The starting design is a 91-residue helical minibinder that has no reliably modelled position on its target, an AlpA family transcriptional regulator. Every structure and binding effect described here is computed, and nothing has been measured.

Target sequence: MIQPKTLDTLIQLATPLVACGALEQSELDELKVAVRQSKEDEGPKFPRLVRIQEAADYLGVSKKAIHDYIKDGKLKRIKFGHRSARITADSIAQFLQDSQK

Starting binder: SEDDEEIELIIKILKFLYKKFKDALKKLKKGKGKKRKAIKALLKALIDFFKKLEDQVAKENKELAKIVGAYAKKMEKEVKAALKKADKDDS

Predicted complex (target, then binder):
């Protein structure tokens, strides 16, 4: 089984090439995206969190609708203090799956 | 399987990075003084990263480790050859 750290080492291989000008930064960014996509296929290791506005923009609804979904238990909120609330990416994904059924 | 897809991705990335290494060799041959020394150091670091990758992969997939090791050996030979030519040009 290929470990995630092996993919990180591949990205480290590109760093000297960028430094010497043989590899463009945009090409390195593309490699990082490809590696990140492969890691995401293995499942999340840390919960990803999204701001309330970002969740609203992504779902195409108002902030009020997001709060209603949280109240109904359809989205999961984590609060970090007075004004720092976030939605778990997993709950957004589950919400979309449930909506498509 | 998932292992085959990830191995194929890694091999594609290795091939791509090797092509870029060849571009860096051209810069090494054209560079002089401090710039050449900087490029030399970067290429040695790259080879060291390939050897580190080989060691990591050897625990996971011996066939992939052989491929990585072959790249590392090839790159070392090419850097040594480029440095020999660069020394002549500096003389």
């Amino acid at each position: 089984m290929i470990q995630p750290k092996t993919l990180d080492t591949l990205i480290q291989l590109a760093t000297p090439l960028v430094a010497c000008g043989a590899l463009e930064q945009s090409e390195l960014d593309e490699l990082k995206v490809a590696v990140r996509q492969s890691k995401e296929d293995e499942g999340p290791k840390f919960p990803r969190l999204v701001r309330i506005q970002e969740a609203a923009d992504y779902l195409g609804v108002s902030k009020k609708a997001i709060h209603d979904y949280i109240k109904d238990g359809k989205l999961k909120r984590i609060k970090f203090g007075h004004r720092s609330a976030r939605i778990t990416a997993d709950s957004i994904a589950q919400f979309l799956q449930d909506s498509q059924k | 399987s998932e292992d085959d897809e990830e191995i194929e991705l890694i091999i594609k990335i290795l091939k791509f990075l090797y092509k870029k290494f060849k571009d860096a060799l051209k810069k090494l041959k054209k560079g002089k003084g401090k710039k050449r020394k900087a490029i030399k150091a970067l290429l040695k670091a790259l080879i060291d990263f390939f050897k580190k990758l080989e060691d990591q992969v050897a625990k996971e997939n011996k066939e992939l480790a052989k491929i990585v090791g072959a790249y590392a050996k090839k790159m070392e030979k090419e850097v040594k050859a480029a440095l020999k030519k660069a020394d002549k040009d500096d003389s």

Each candidate mutates the reference, meaning the best binder so far, beginning with the starting design.

## Positions 13 and 61

What does Ile13Phe + Asn61His do?

Prediction: Computed binding goes down, and the reference stands. The mutations put rings in the binder's first helix and in a loop. Neither design has a dependable placement, so contacts cannot explain the loss.

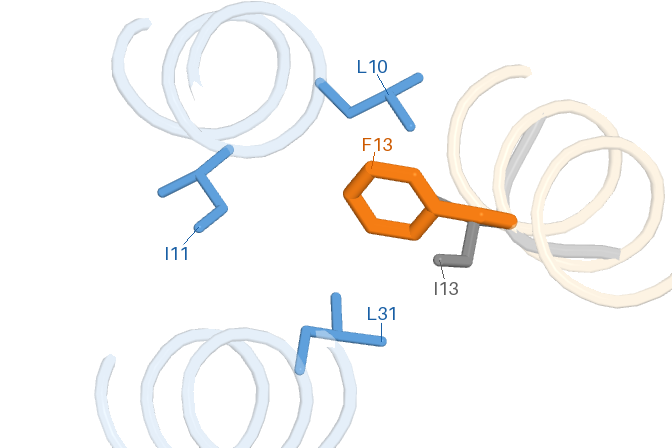
Ile13Phe is shown with the old binder laid onto the new pose, the old side chain gray, the new one orange, and target Leu10, Ile11 and Leu31 blue. Throughout, dashed lines are the polar contacts of just the one model drawn; the description keeps to bonds found in a majority of the models.

## Tryptophan at 20

How does Lys20Trp fare?

Prediction: This candidate is less likely to bind, by the model, and is dropped. A bulky aromatic replaces a flexible positive side chain in the first helix, and the binder's placement stays uncertain.

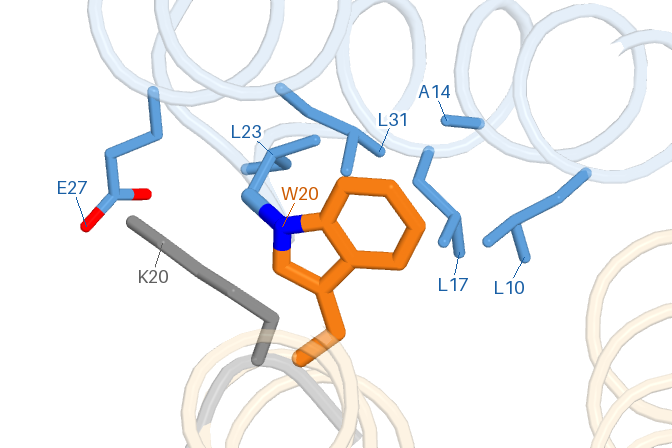
Lys20Trp appears with target Leu17, Leu23 and Glu27, the old binder laid onto the new pose.

## Two methionines

What follows from Leu17Met + Glu60Met?

Prediction: The pair is inferior by the score and is set aside. The first helix loses a branched side chain and the second a negative charge, but there is no trustworthy pose to show which matters.

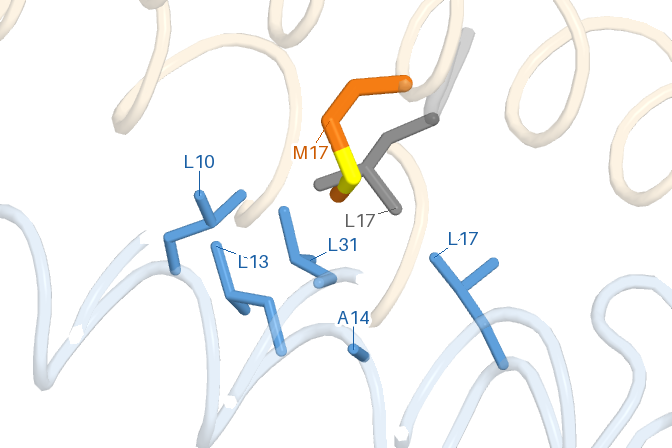
Leu17Met is drawn with target Leu13, Ala14 and Leu17.

## Positions 10 and 16

What happens when Ile10Val + Phe16Trp shrinks one nonpolar side chain and enlarges another?

Prediction: Computed binding is about the same, so the reference stays. Redistributing bulk along the first helix leaves the binder without a settled position.

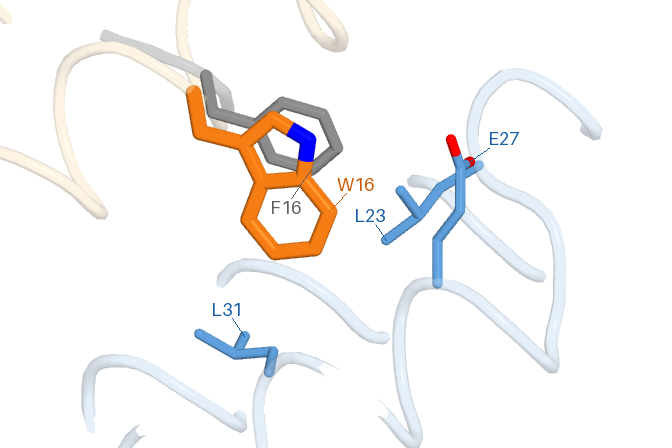
Phe16Trp is shown with target Leu23, Glu27 and Leu31.

## Positions 53 and 60

Where does Leu53Val + Glu60Lys take the design?

Prediction: It is expected to reduce affinity and is not kept. The second helix has a shorter nonpolar side chain and a reversed charge, but the pose is too uncertain to supply a reason.

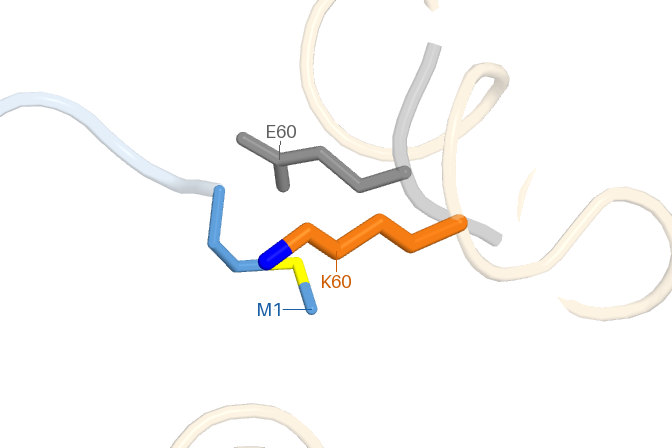
Glu60Lys appears with target Met1, the old binder laid onto the new pose.

## Isoleucine at 20

What about Lys20Ile, a smaller nonpolar choice than tryptophan?

Prediction: Computed binding goes down, and lysine stays. There are still no reliable contacts. Since both replacements remove a positive charge, that charge may be useful here.

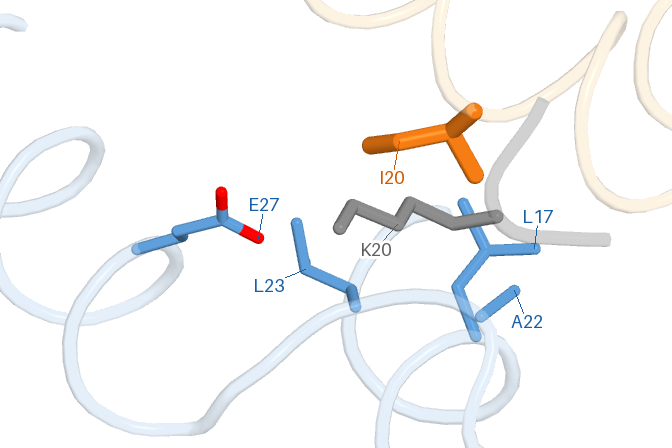
Lys20Ile is drawn with target Leu17, Ala22, Leu23 and Glu27.

## Charge at 6

What does Glu6Lys do near the start of the first helix?

Prediction: It is expected to enhance affinity, and this candidate becomes the reference. The binder now takes a well-defined position, with its Lys6 lying against target Ile2 and forming a salt bridge with target Glu42. The original glutamate would presumably repel that acidic partner, so the reversal may turn repulsion into attraction.

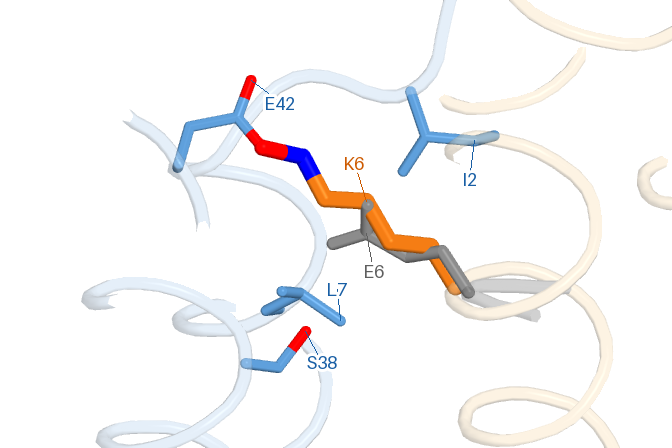
Glu6Lys is shown with target Ile2, Leu7, Ser38 and Glu42.

## Positions 3 and 27

With Lys6 in the binder, how does Asp3Gly + Lys27Ile compare?

Prediction: It is roughly level by the score and is not adopted. Binder Asp3 touches target Met1 and hydrogen-bonds to the backbone of target Ile2, whereas glycine makes no lasting contact. Binder position 27 shifts from target Gly21 to Ala22. New packing of binder Ile10 against target Ile2, and binder Ile39 against target Cys20, may offset the lost bond.

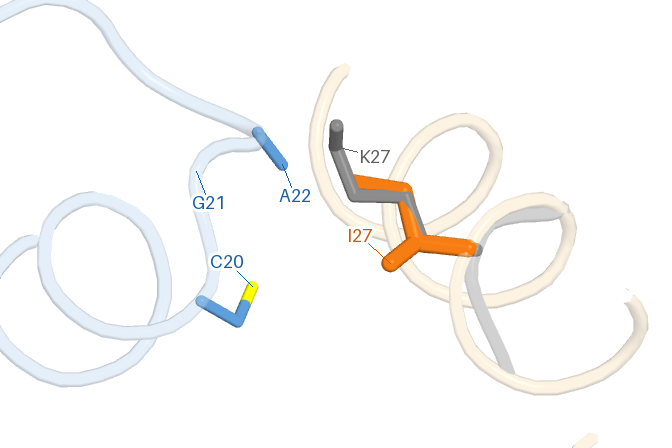
Lys27Ile appears with target Cys20, Gly21 and Ala22.

## Leucine at 50

What comes of Phe50Leu in the second helix?

Prediction: The modelled interface improves, and the mutation is carried forward. Both side chains rest against target Leu13, while binder Lys52 gains contact with target Thr9. The smaller leucine may let the helix settle more closely while preserving the nonpolar contact.

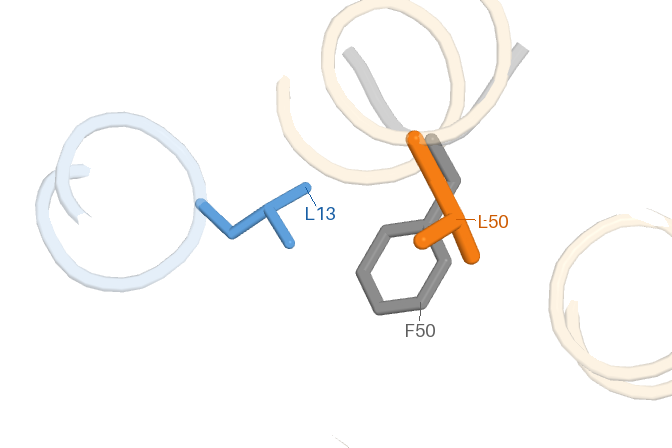
Phe50Leu is drawn with target Leu13.

## Positions 2 and 27

How much changes with Glu2Asp + Lys27Arg, which preserves both charges?

Prediction: Expected affinity is essentially unchanged, and the reference holds. Either acid at binder position 2 only grazes the target around Asp41. Binder Arg27 keeps the contact with target Gly21 and adds a hydrogen bond to its backbone, without an evident net benefit for the pair.

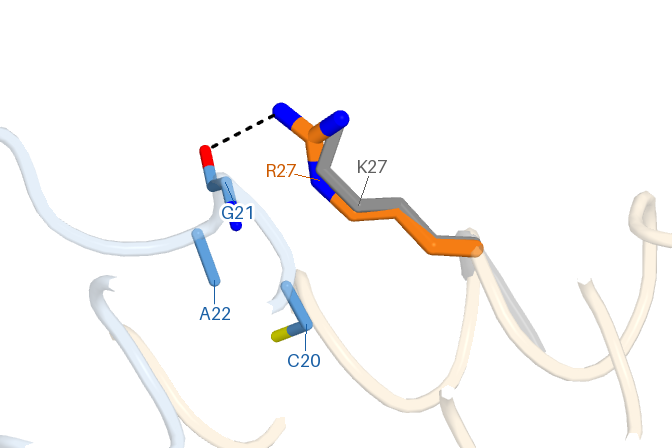
Lys27Arg is shown with target Cys20, Gly21 and Ala22.

## Tyrosine at 53

What is the effect of Leu53Tyr in the second helix?

Prediction: The candidate is inferior by the score, so leucine remains. Leucine contacts target Thr6 and Thr9. Tyrosine also reaches target Leu10 and Leu13 and hydrogen-bonds to the backbone of target Thr6. However, binder Lys52 loses target Thr9, and binder Glu60 loses both target Met1 and its bond to the backbone of target Gln3. The ring seems to gain its contacts at its neighbours' expense.

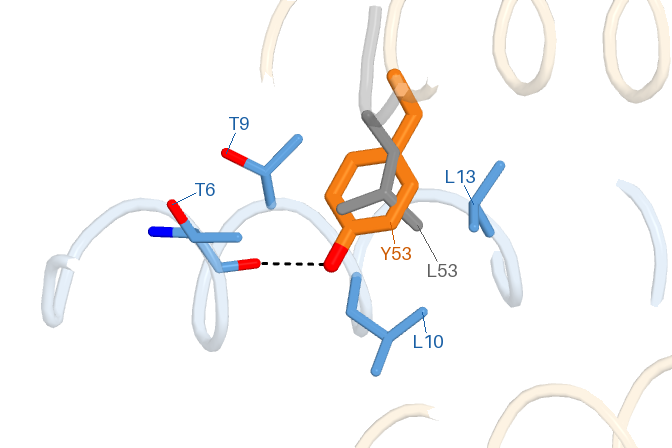
Leu53Tyr appears with target Thr6, Thr9, Leu10 and Leu13.

## Positions 10 and 24

How does the first helix respond to Ile10Tyr + Ala24Met?

Prediction: The binder is far less likely to bind, by the model, and both mutations are discarded. In the reference, binder Ile10 sits against target Leu7 and Leu10, while binder Ala24 skims target Leu17, Cys20 and Ala22. With both enlarged, the defined pose disappears. Crowding is plausible, though either mutation could be responsible.

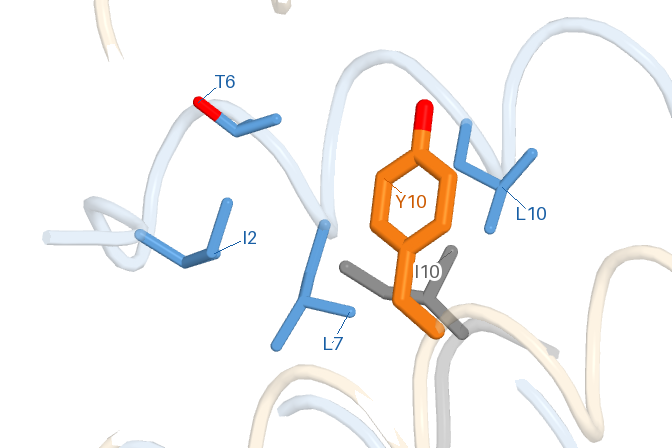
Ile10Tyr is drawn with target Ile2, Thr6, Leu7 and Leu10.

## Two glutamates

What does Ala24Glu + Leu42Glu, one mutation in each of two helices, bring?

Prediction: The modelled interface deteriorates, leaving the reference in place. Binder Glu24 meets target Cys20 and Ala22 more fully than alanine does, and binder Glu42 keeps leucine's contacts with target Pro16, Ala19 and Cys20. Binder Lys27 loses target Gly21. This largely nonpolar patch probably offers little compensation for drawing charges out of water.

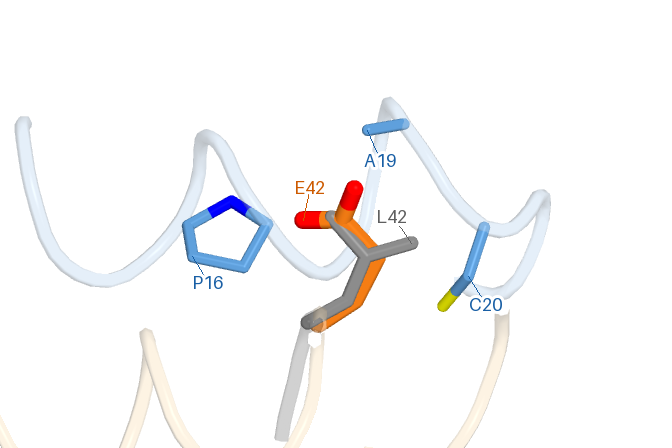
Leu42Glu is shown with target Pro16, Ala19 and Cys20.

## Positions 24 and 49

What should we expect from Ala24Val + Phe49Ser?

Prediction: Computed binding goes down sharply, and the pair is rejected. Valine, like alanine, only brushes the target. Binder Phe49 spans target Gln12, Leu13 and Pro16, but serine retains only Leu13. Binder Leu42 also loses target Ala19, and binder Leu46 loses target Pro16. Thinner packing along the second helix may explain the drop, although valine could contribute.

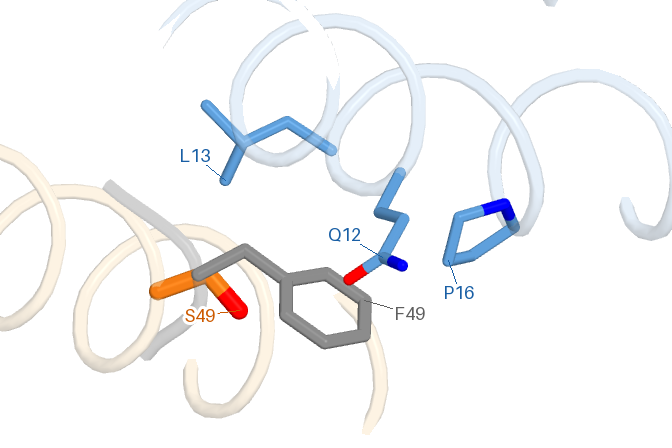
Phe49Ser appears with target Gln12, Leu13 and Pro16.

## Leucine at 10

What does Ile10Leu, an exchange of isomers, do?

Prediction: The mutation is expected to reduce affinity, so isoleucine stays. Leucine keeps the contact with target Leu10 but loses target Leu7, and binder Leu14 parts from target Leu10. With size unchanged, the position of the branch appears to matter.

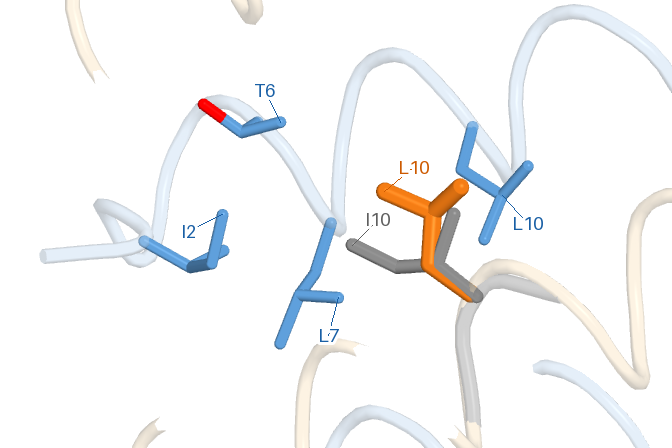
Ile10Leu is drawn with target Ile2, Thr6, Leu7 and Leu10.

## Positions 45 and 49

How does Ala45Gln + Phe49Thr fare in the second helix?

Prediction: It is superior by the score and becomes the reference. Binder position 45 only grazes target Pro16, before and after. Threonine gives up target Pro16 but keeps Gln12 and Leu13. Elsewhere, binder Glu60 gains target Thr6, while binder Leu46 loses target Leu13.

The aromatic ring is therefore dispensable in this setting. Threonine's methyl group may preserve packing that serine cannot, but each comes with a different partner mutation, so the credit remains unassigned.

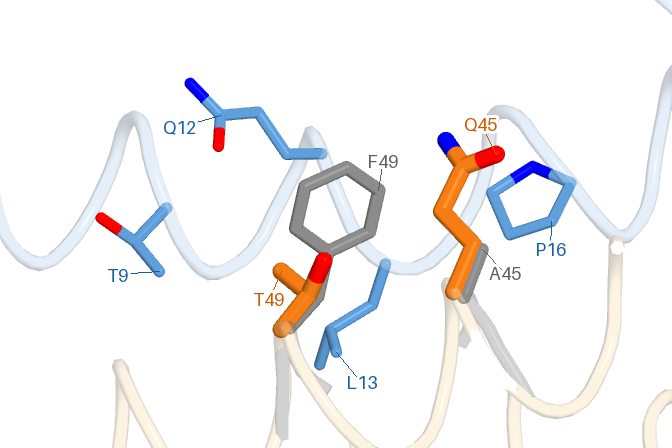
Ala45Gln + Phe49Thr is shown with target Thr9, Gln12, Leu13 and Pro16.

## Positions 2 and 3

What happens when Glu2Ala + Asp3Asn removes two negative charges?

Prediction: Computed binding goes up, and both mutations are kept. Alanine gives up glutamate's contact with target Glu42 and its hydrogen bond to the backbone of target Gly43. Asparagine still touches target Met1 and bonds to the backbone of target Ile2, though the bond to Met1 is lost. Binder Ile10 gains target Ile2. Less negative charge near target Asp41 and Glu42 may outweigh the lost bonds, but neither mutation is tested alone.

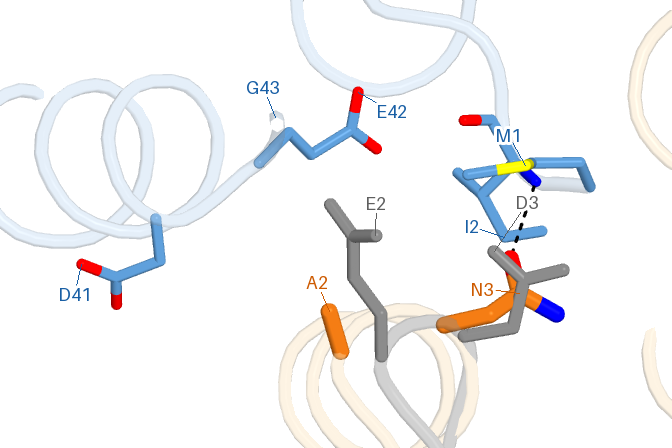
Glu2Ala + Asp3Asn appears with target Met1, Ile2, Asp41, Glu42 and Gly43.

## What the target asks of a binder

The best design carries Glu2Ala + Asp3Asn + Glu6Lys + Ala45Gln + Phe49Thr + Phe50Leu. It is far superior to the start by the score, and its interface is predicted with confidence.

Final binder: SANDEKIELIIKILKFLYKKFKDALKKLKKGKGKKRKAIKALLKQLIDTLKKLEDQVAKENKELAKIVGAYAKKMEKEVKAALKKADKDDS

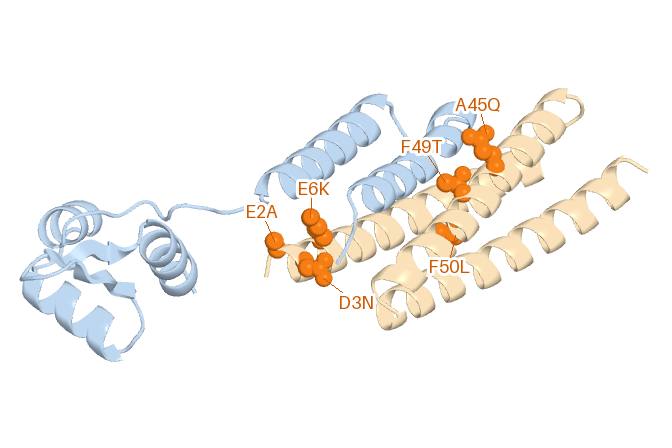
The whole final complex shows the target in pale blue and the binder in pale orange, with side chains that differ from the start as orange spheres.

The predictions favor a nonpolar face built from two binder helices. On the first, Ile10 meets target Ile2, Leu7 and Leu10, while binder Ile13, Phe16 and Leu17 extend the packing over target Leu10, Leu13, Leu17, Leu23 and Leu31. On the second, leucines at 42, 46, 50 and 53 follow the target from Thr6 to Cys20. Single mutations favor isoleucine over leucine at binder position 10, and leucine over the aromatics tried at 50 and 53. At 49, the favored designs have a side chain that reaches both target Gln12 and Leu13.

Around that face, the predictions favor matched polar groups. Binder Lys6 pairs with target Glu42, and binder Lys20 with target Glu27, which may explain why nonpolar replacements at 20 fare worse. Binder Asn3 hydrogen-bonds to the backbone of target Ile2, binder Gln56 to target Thr9, and binder Glu60 to target Thr6 and the Gln3 backbone. Neutral residues at binder positions 2 and 3 are preferred as a pair to the original acids.

The predictions disfavor glutamate at binder position 6, paired acids facing the patch around target Cys20, added bulk at binder positions 10 and 24 together, and serine at 49 combined with valine at 24. Overall, they favor side chains whose shape and charge suit their partners and leave neighbouring contacts intact.